# Editing a nanobody against ribonuclease VapC

The starting design is a 117-residue nanobody with no reliably predicted position on its target, the bacterial ribonuclease VapC.

Target sequence: MSDSTTVYVLDSYALLAYLGGETGEGRVKEILHETSRGNNRTLMSLINLGEVVYITERERGLAKAQEVLAIIEQLPIEILSVDRQVVLGAAHVKANYPVAYADAFAITAAQANDGVLVTGDPEFKVVKDVVRIEWIG

Starting binder: QVQLQESGGGLVQPGGSLRLSCAASGSIPIILEMGWYRQAPGKQRELVAAIYFTGNTNYADSVKGRFTISRDNAKNTVYLQMNSLKPEDTAVYYCTALDAMHVEDYWGQGTQVTVSS

Co-folded model of the target and the binder:
Amino acid sequence: MSDSTTVYVLDSYALLAYLGGETGEGRVKEILHETSRGNNRTLMSLINLGEVVYITERERGLAKAQEVLAIIEQLPIEILSVDRQVVLGAAHVKANYPVAYADAFAITAAQANDGVLVTGDPEFKVVKDVVRIEWIG
Amino acid sequence: QVQLQESGGGLVQPGGSLRLSCAASGSIPIILEMGWYRQAPGKQRELVAAIYFTGNTNYADSVKGRFTISRDNAKNTVYLQMNSLKPEDTAVYYCTALDAMHVEDYWGQGTQVTVSS
């Protein structure tokens, strides 16, 4: 009996789209709905969670960022910890591809989990051959 | 289980105004988004306006500048102020709420808005 559950990895773009109703929100909503039913898994690096939080604080203040964090903790998203192995993996990606350091953590998470990176950030085009990407937006 | 109840619909002349309200009651979950959809006879249901817990709003192009959505989180109530109403706005208006935890939409039963001269 094989388990073919799809694994999705959200970057900060994808989660912000869902939380704020931006372009691509509908697809992220579908993915999370199926996750809540046990039909797939949805992951996010702790580093990319930090991006969502600081962007929210910068744009809308600390109180809103605390609300966002509380909501994210209720969503069916596994927040991946960051240890030495993850950092070194992300550093390798950063060294070889012109991506932001935080994006390297999303890529590493997808690679490590044989997952599909969900993003609308066109900067990820440079890694299309080393990670599966589902484009939103 | 959450229940949504719309109010404020009715008959109005073109150019007039209405304010719709939708109150959530029962076992109210954490609500990420509240909004309004409408459906005219023979047409598909369409988004009118949505408001997110962040304060972000989204409007259909056909209502921008005329409709304003707002939310009172303490009362778990969403409002739609509809100004400069046109016959094309005639529809049943449905309130929606997105349950953050279950990632599921809840729907009200609808309120009729009729704009005719």
């Amino acid at each position: 009996m094989s388990d073919s559950t799809t694994v999705y990895v959200l970057d900060s773009y994808a989660l912000l789209a869902y939380l704020g109703g931006e372009t691509g929100e509908g697809r992220v909503k579908e993915i999370l709905h199926e996750t809540s039913r046990g039909n797939n898994r949805t992951l996010m690096s702790l580093i990319n969670l930090g991006e969502v939080v600081y962007i929210t604080e910068r744009e809308r203040g600390l109180a809103k960022a605390q609300e966002v964090l509380a909501i994210i903790e209720q969503l069916p998203i596994e927040i991946l910890s960051v240890d030495r192995q993850v950092v070194l993996g992300a550093a390798h990606v950063k060294a070889n591809y012109p991506v932001a350091y935080a994006d390297a953590f999303a890529i590493t998470a997808a690679q490590a989990n044989d997952g599909v990176l969900v993003t609308g950030d066109p900067e990820f085009k440079v890694v299309k051959d080393v990670v599966r990407i589902e484009w939103i937006g | 289980q959450v229940q949504l109840q719309e109010s404020g619909g009715g008959l109005v002349q073109p150019g007039g105004s209405l304010r719709l309200s939708c109150a959530a009651s029962g076992s109210i979950p954490i609500i990420l988004e509240m909004g309004w959809y409408r459906q005219a006879p023979g047409k598909q249901r369409e988004l009118v306006a949505a408001i997110y817990f962040t304060g972000n709003t989204n409007y259909a192009d056909s209502v921008k500048g005329r409709f304003t959505i707002s939310r009172d989180n303490a009362k778990n109530t969403v409002y739609l102020q509809m100004n400069s109403l046109k016959p094309e706005d005639t529809a049943v208006y449905y309130c929606t709420a997105l349950d953050a935890m279950h990632v599921e939409d809840y729907w009200g039963q609808g309120t009729q808005v009729t704009v005719s001269s």

However plausible, the structures and binding effects described here are computed, not measured. Residues are numbered sequentially along each chain, without an antibody numbering scheme, and CDR1 to CDR3 are the binder's recognition loops. Each mutant is built on and compared with the current lead, initially the starting design.

## 1. Y52F, E104D and D105E

What happens when Y52F removes a hydroxyl in CDR2 while E104D and D105E swap two acids in CDR3? The combination is expected to hurt. Neither design has a dependable pose, so contacts cannot say why.

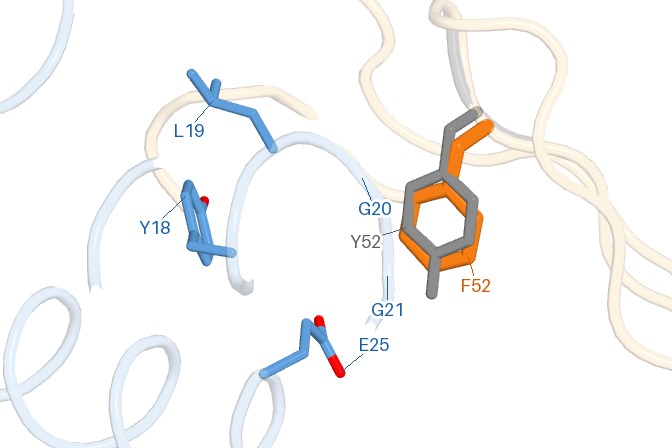
Y52F, with the old side chain gray, the new one orange, and target residues including L19, G20 and G21 blue. The close-ups each come from a single predicted structure, whose polar contacts are dashed; the description keeps to bonds found in a majority of the models.

## 2. F53Y

What about adding a hydroxyl to the next CDR2 ring, with F53Y? This edit is predicted to be deleterious, and the binder's placement stays too uncertain to suggest a cause.

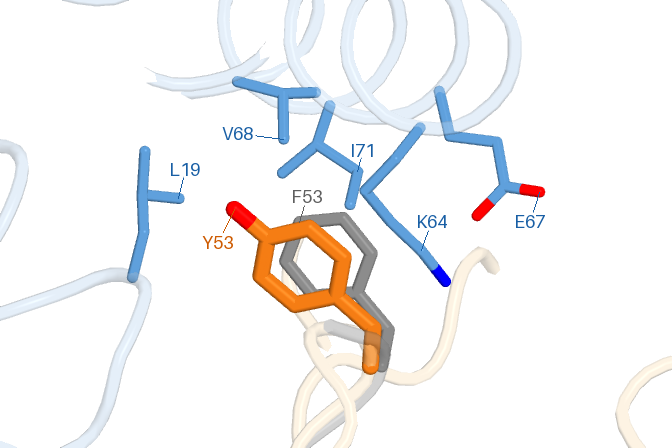
F53Y with target L19, K64, E67, V68 and I71.

## 3. L32F and N56H

How does the binder take two new rings, L32F in CDR1 and N56H in CDR2? Together they are predicted to be harmful. Again there is no trustworthy interface to interpret.

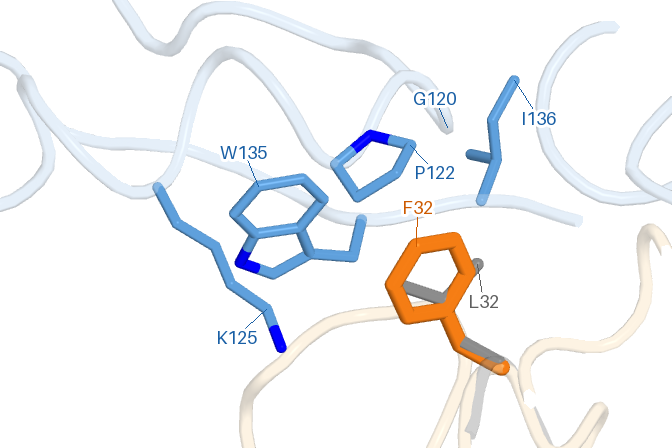
L32F, with the old binder laid onto the new pose, near target P122, K125 and W135.

## 4. V103F and E104L

What if V103F and E104L make CDR3 more hydrophobic? The pair is predicted to be neutral. The pose remains unresolved, and the starting design stays.

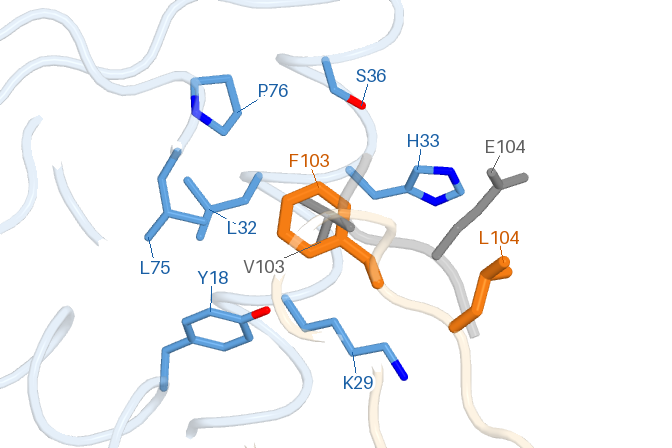
V103F and E104L with target residues including K29, L32, H33 and P76.

## 5. Y52A and T54W

What comes of moving bulk along CDR2, with Y52A removing a ring and T54W adding a larger one? The move is expected to hurt, for reasons that the uncertain poses leave open.

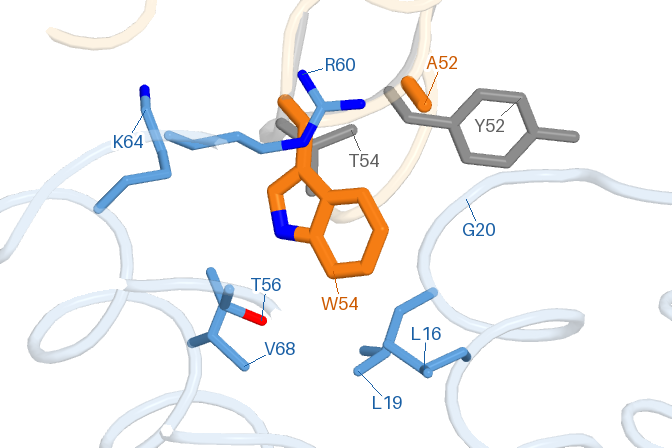
T54W and Y52A with target residues including L16, L19 and R60.

## 6. L32I

Does it matter where a side chain branches, as L32I changes in CDR1? The edit is predicted to be beneficial, and this mutant becomes the current lead. The binder now has a credible pose, with I32 against target Y18 and I71. Leucine and isoleucine are alike in size and greasiness, so shape probably matters in fitting these two helical residues.

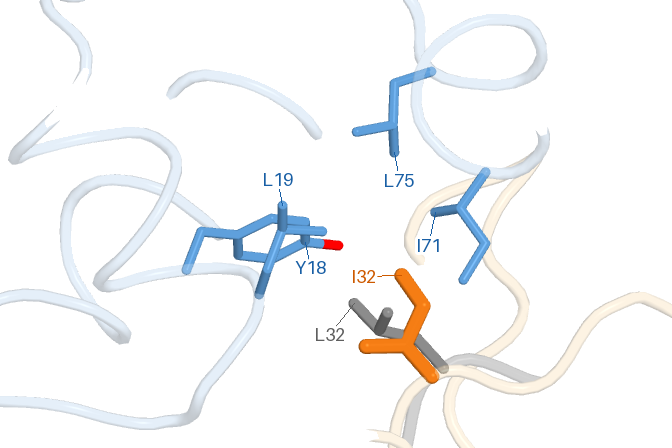
L32I with target Y18, L19, I71 and L75.

## 7. Y52F, F53V and N58K

In CDR2, Y52 lies on target G20 and G21, and N58 hydrogen-bonds to the G21 backbone. Binder F53 meets target L19, K64, E67, V68 and I71. What follows from Y52F, F53V and N58K?

They are expected to help greatly, and all three carry forward. F52 adds target L19 to its glycine contacts, V53 retains L19, E67, I71 and a backbone hydrogen bond with K64, and K58 forms a salt bridge with target E25. Binder T54 shifts its packing from target R60 to L19. Better burial of L19 and the new charge pair may both contribute, but no edit can be credited alone.

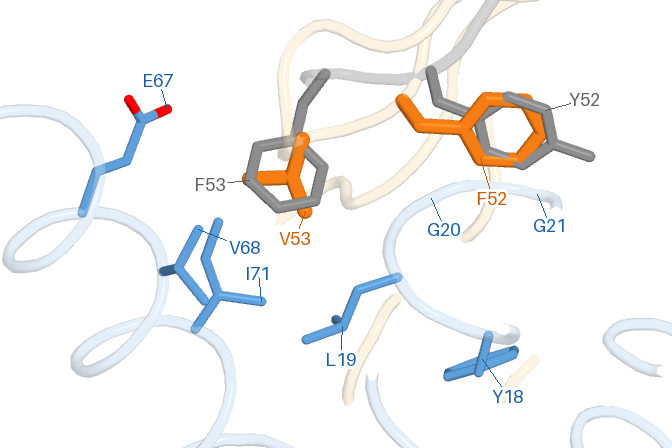
F53V and Y52F with target residues including L19, G20, G21 and I71.

## 8. I30F and H102F

I30 in CDR1 touches target I71 and Q74, while H102 in CDR3 has a backbone hydrogen bond with target S36. How do I30F and H102F fare?

The pair is predicted to be helpful and joins the current lead. F30 covers target A70 as well as I71 and Q74, and F102 keeps the backbone bond. A broad ring lying along the helix could explain the gain, though the edits are not tested separately.

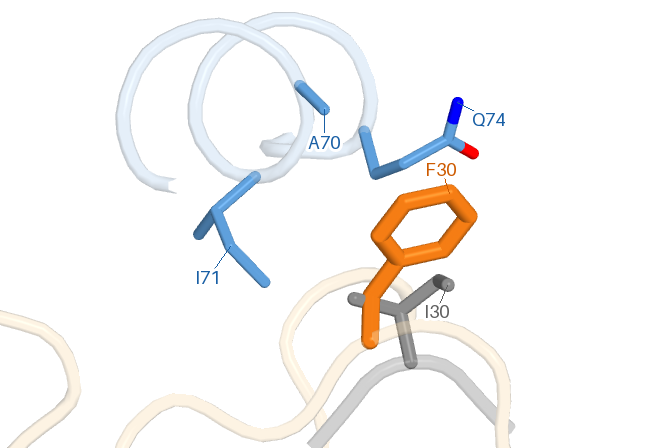
I30F with target A70, I71 and Q74.

## 9. M101R

M101 in CDR3 only grazes target S36, Q74 and P76. What does a positive charge, M101R, do here? It is predicted to be harmful. The arginine brushes Q74 alone and finds no acidic partner, but such faint contacts explain little.

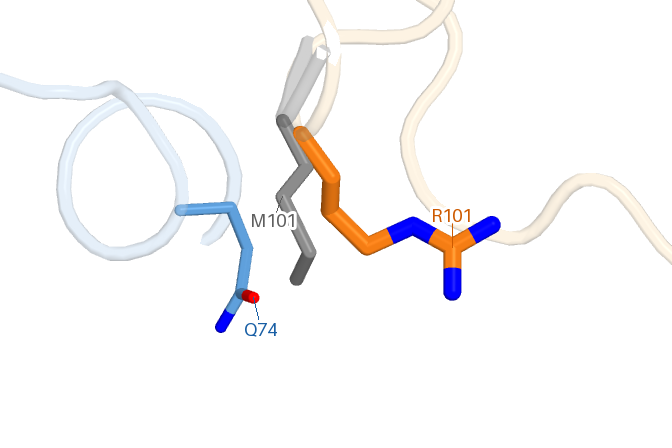
M101R with target Q74.

## 10. E104I

E104 in CDR3 makes no lasting contact with the target. What is the effect of removing its charge with E104I? The edit is predicted to be harmless, but is not kept. Although binder I32 picks up target L19, I104 stays clear of the interface, which probably explains the indifference.

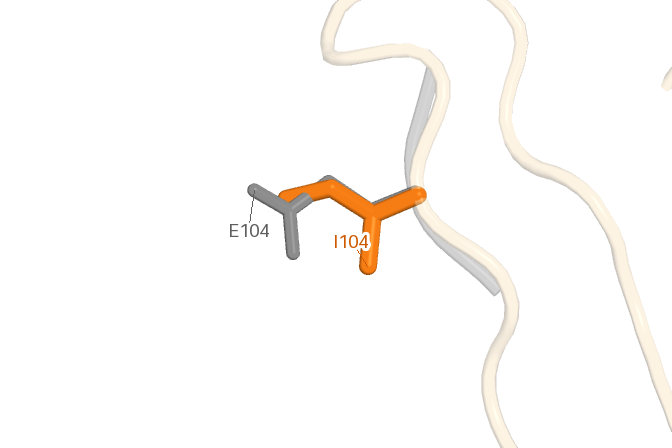
E104I, with no target residue near enough to draw.

## 11. I32T and G55P

I32 in CDR1 now rests on target Y18, and G55 in CDR2 skims target R60. Where do I32T and G55P take the design?

Their net effect is predicted to be neutral, so the current lead stands. T32 only brushes target Y18, I71 and L75, P55 settles against R60, and binder E33 nears the like-charged target E25. Gains and losses may cancel.

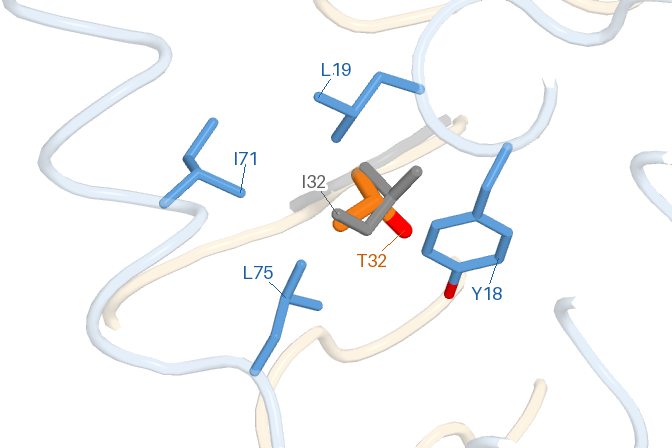
I32T with target Y18, L19, I71 and L75.

## 12. D105A

D105 in CDR3 forms a salt bridge with target K29. What if D105A trims it to a methyl group? This single edit is predicted to be strongly deleterious. Alanine makes no stable contact, which suggests that the lost charge pair is an important anchor.

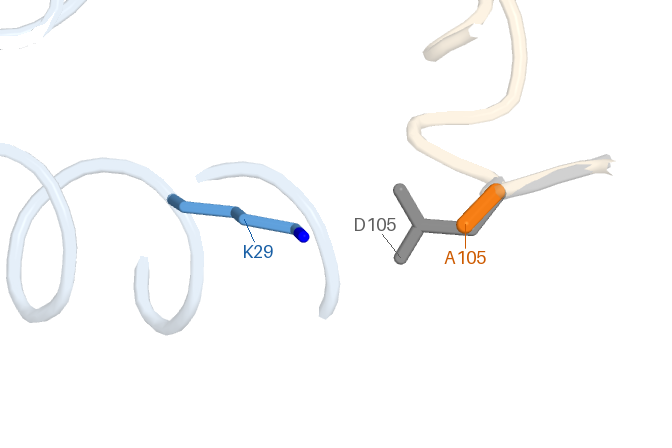
D105A with target K29.

## 13. T54F and K58R

In CDR2, T54 sits against target L19 and G20 with a backbone hydrogen bond to R60, while K58 now bonds to the target G21 backbone. How does enlarging both, with T54F and K58R, turn out?

It is expected to hurt badly. Yet F54 adds target L16, T56, R60 and V68 to its packing, and R58 adds a salt bridge with target E25. Meanwhile F52 loses target L19, V53 loses target E67, and binder E33 approaches the like charge of E25. The extra bulk may dislodge its neighbours, so more contacts need not mean a better fit.

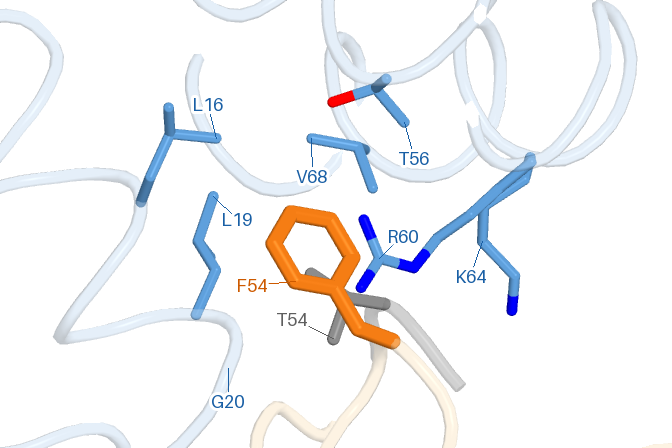
T54F with target residues including L16, L19, T56, R60 and V68.

## 14. F52Q and N56Q

F52 covers target L19, G20 and G21. Its CDR2 neighbour N56 lies on G20 and hydrogen-bonds to that residue's backbone and to target E22 and R60. What do F52Q and N56Q bring?

The prediction is that they are deleterious. Q52 touches the same residues, but Q56, lying against G20 and R60, keeps only the E22 hydrogen bond. Binder V53 and T54 also lose some packing. These losses plausibly outweigh a regained bridge between K58 and target E25.

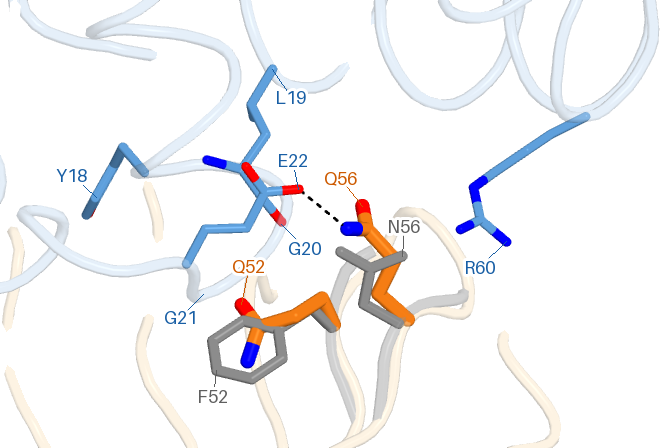
F52Q and N56Q with target residues including L19, G20, E22 and R60.

## 15. F30Y, L98F and D105V

F30 in CDR1 spans target A70, I71 and Q74. In CDR3, L98 leans on target Y18 and K29, and D105 pairs with K29. What is the result of F30Y, L98F and D105V?

This set is predicted to be very harmful. Y30 holds only Q74, F98 keeps the leucine's partners, and V105 loses the salt bridge. Binder E33 pairs with K29 instead, while F52 and V103 lose target L19 and P76, respectively. Given D105A, the missing aspartate is a likely cause, though perhaps not the only one.

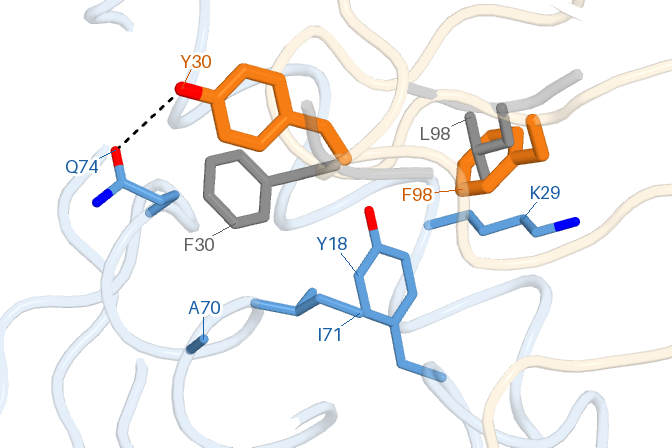
F30Y and L98F with target Y18, K29, A70, I71 and Q74.

## 16. N56Y

N56 links CDR2 to target G20, E22 and R60. How does N56Y, a larger side chain that can also hydrogen-bond, compare? It is expected to hurt severely. Y56 lies against G20 and R60 and bonds to target E59, but the asparagine's hydrogen bonds vanish. A distant hydroxyl apparently cannot replace a compact amide here.

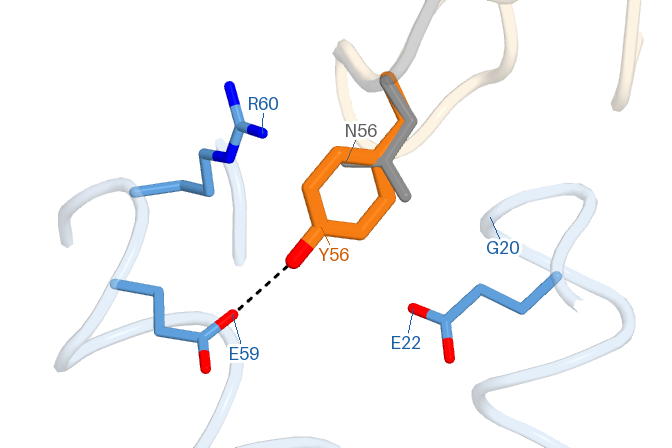
N56Y with target G20, E22, E59 and R60.

## 17. F52M and D105E

With F52 of CDR2 on target L19, G20 and G21, and D105 of CDR3 paired with target K29, what do the more flexible F52M and D105E offer?

They are predicted to be harmful. Both keep their partners, so the cause is unclear. Binder K58 trades its hydrogen bond to target G21 for a bridge to E25, which binder E33 also approaches. That repulsion, or the cost of ordering flexible side chains, might contribute.

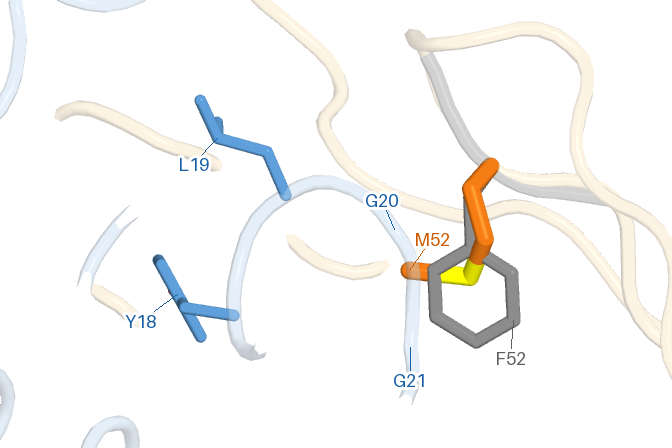
F52M with target Y18, L19, G20 and G21.

## 18. F30I, F52I and V53M

F30 in CDR1 contacts target A70, I71 and Q74. In CDR2, F52 covers target L19 to G21, and V53 meets L19, E67 and V68. What happens with F30I, F52I and V53M, all still hydrophobic?

The mutant is predicted to be highly deleterious and can no longer be placed reliably. Hydrophobicity alone seems insufficient, though no single edit can be blamed.

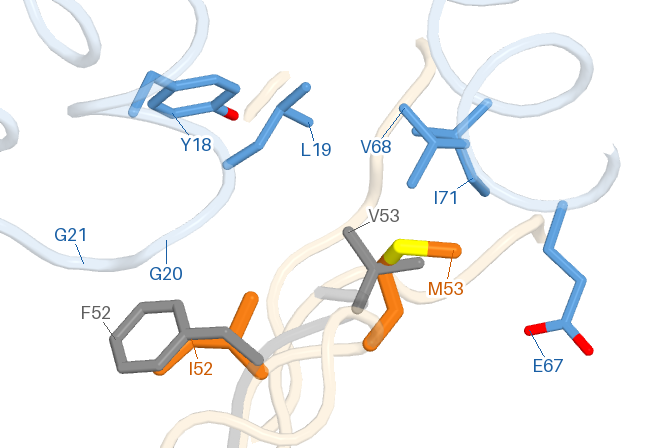
V53M and F52I with target residues including L19, G20, E67 and V68.

## What the predictions favor

The best design overall is mutant 8, carrying I30F, L32I, Y52F, F53V, N58K and H102F. It has a confidently modelled interface and is predicted to bind far better than the start.

Final binder: QVQLQESGGGLVQPGGSLRLSCAASGSIPFIIEMGWYRQAPGKQRELVAAIFVTGNTKYADSVKGRFTISRDNAKNTVYLQMNSLKPEDTAVYYCTALDAMFVEDYWGQGTQVTVSS

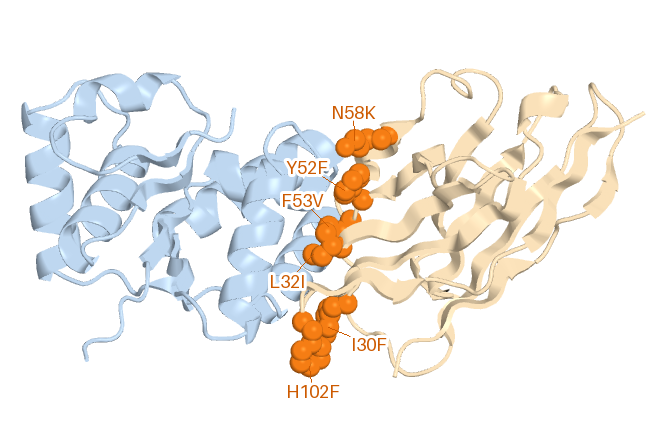
The final complex, with the target pale blue, the binder pale orange, and side chains that differ from the start as orange spheres.

The predictions favor hydrophobic side chains of particular shapes: binder F30 along target A70, I71 and Q74, I32 against Y18, F52 over L19 and the adjoining glycines, and a compact V53 beside L19 and V68. Only I32 has its benefit isolated. Binder L98 adds packing on target Y18 and K29, and V103 on target L32, H33 and P76.

The clearest polar preferences are a short amide at binder position 56, facing target G20, E22 and R60, and an acid at 105 for target K29, with aspartate the best supported. Binder K58 sits near target G21 and E25, while position 104 appears tolerant.

The predictions argue against removing the acid at 105, placing arginine at 101 or enlarging 56 and, on the evidence of combined edits only, against large rings at 54 or losing the ring at 52.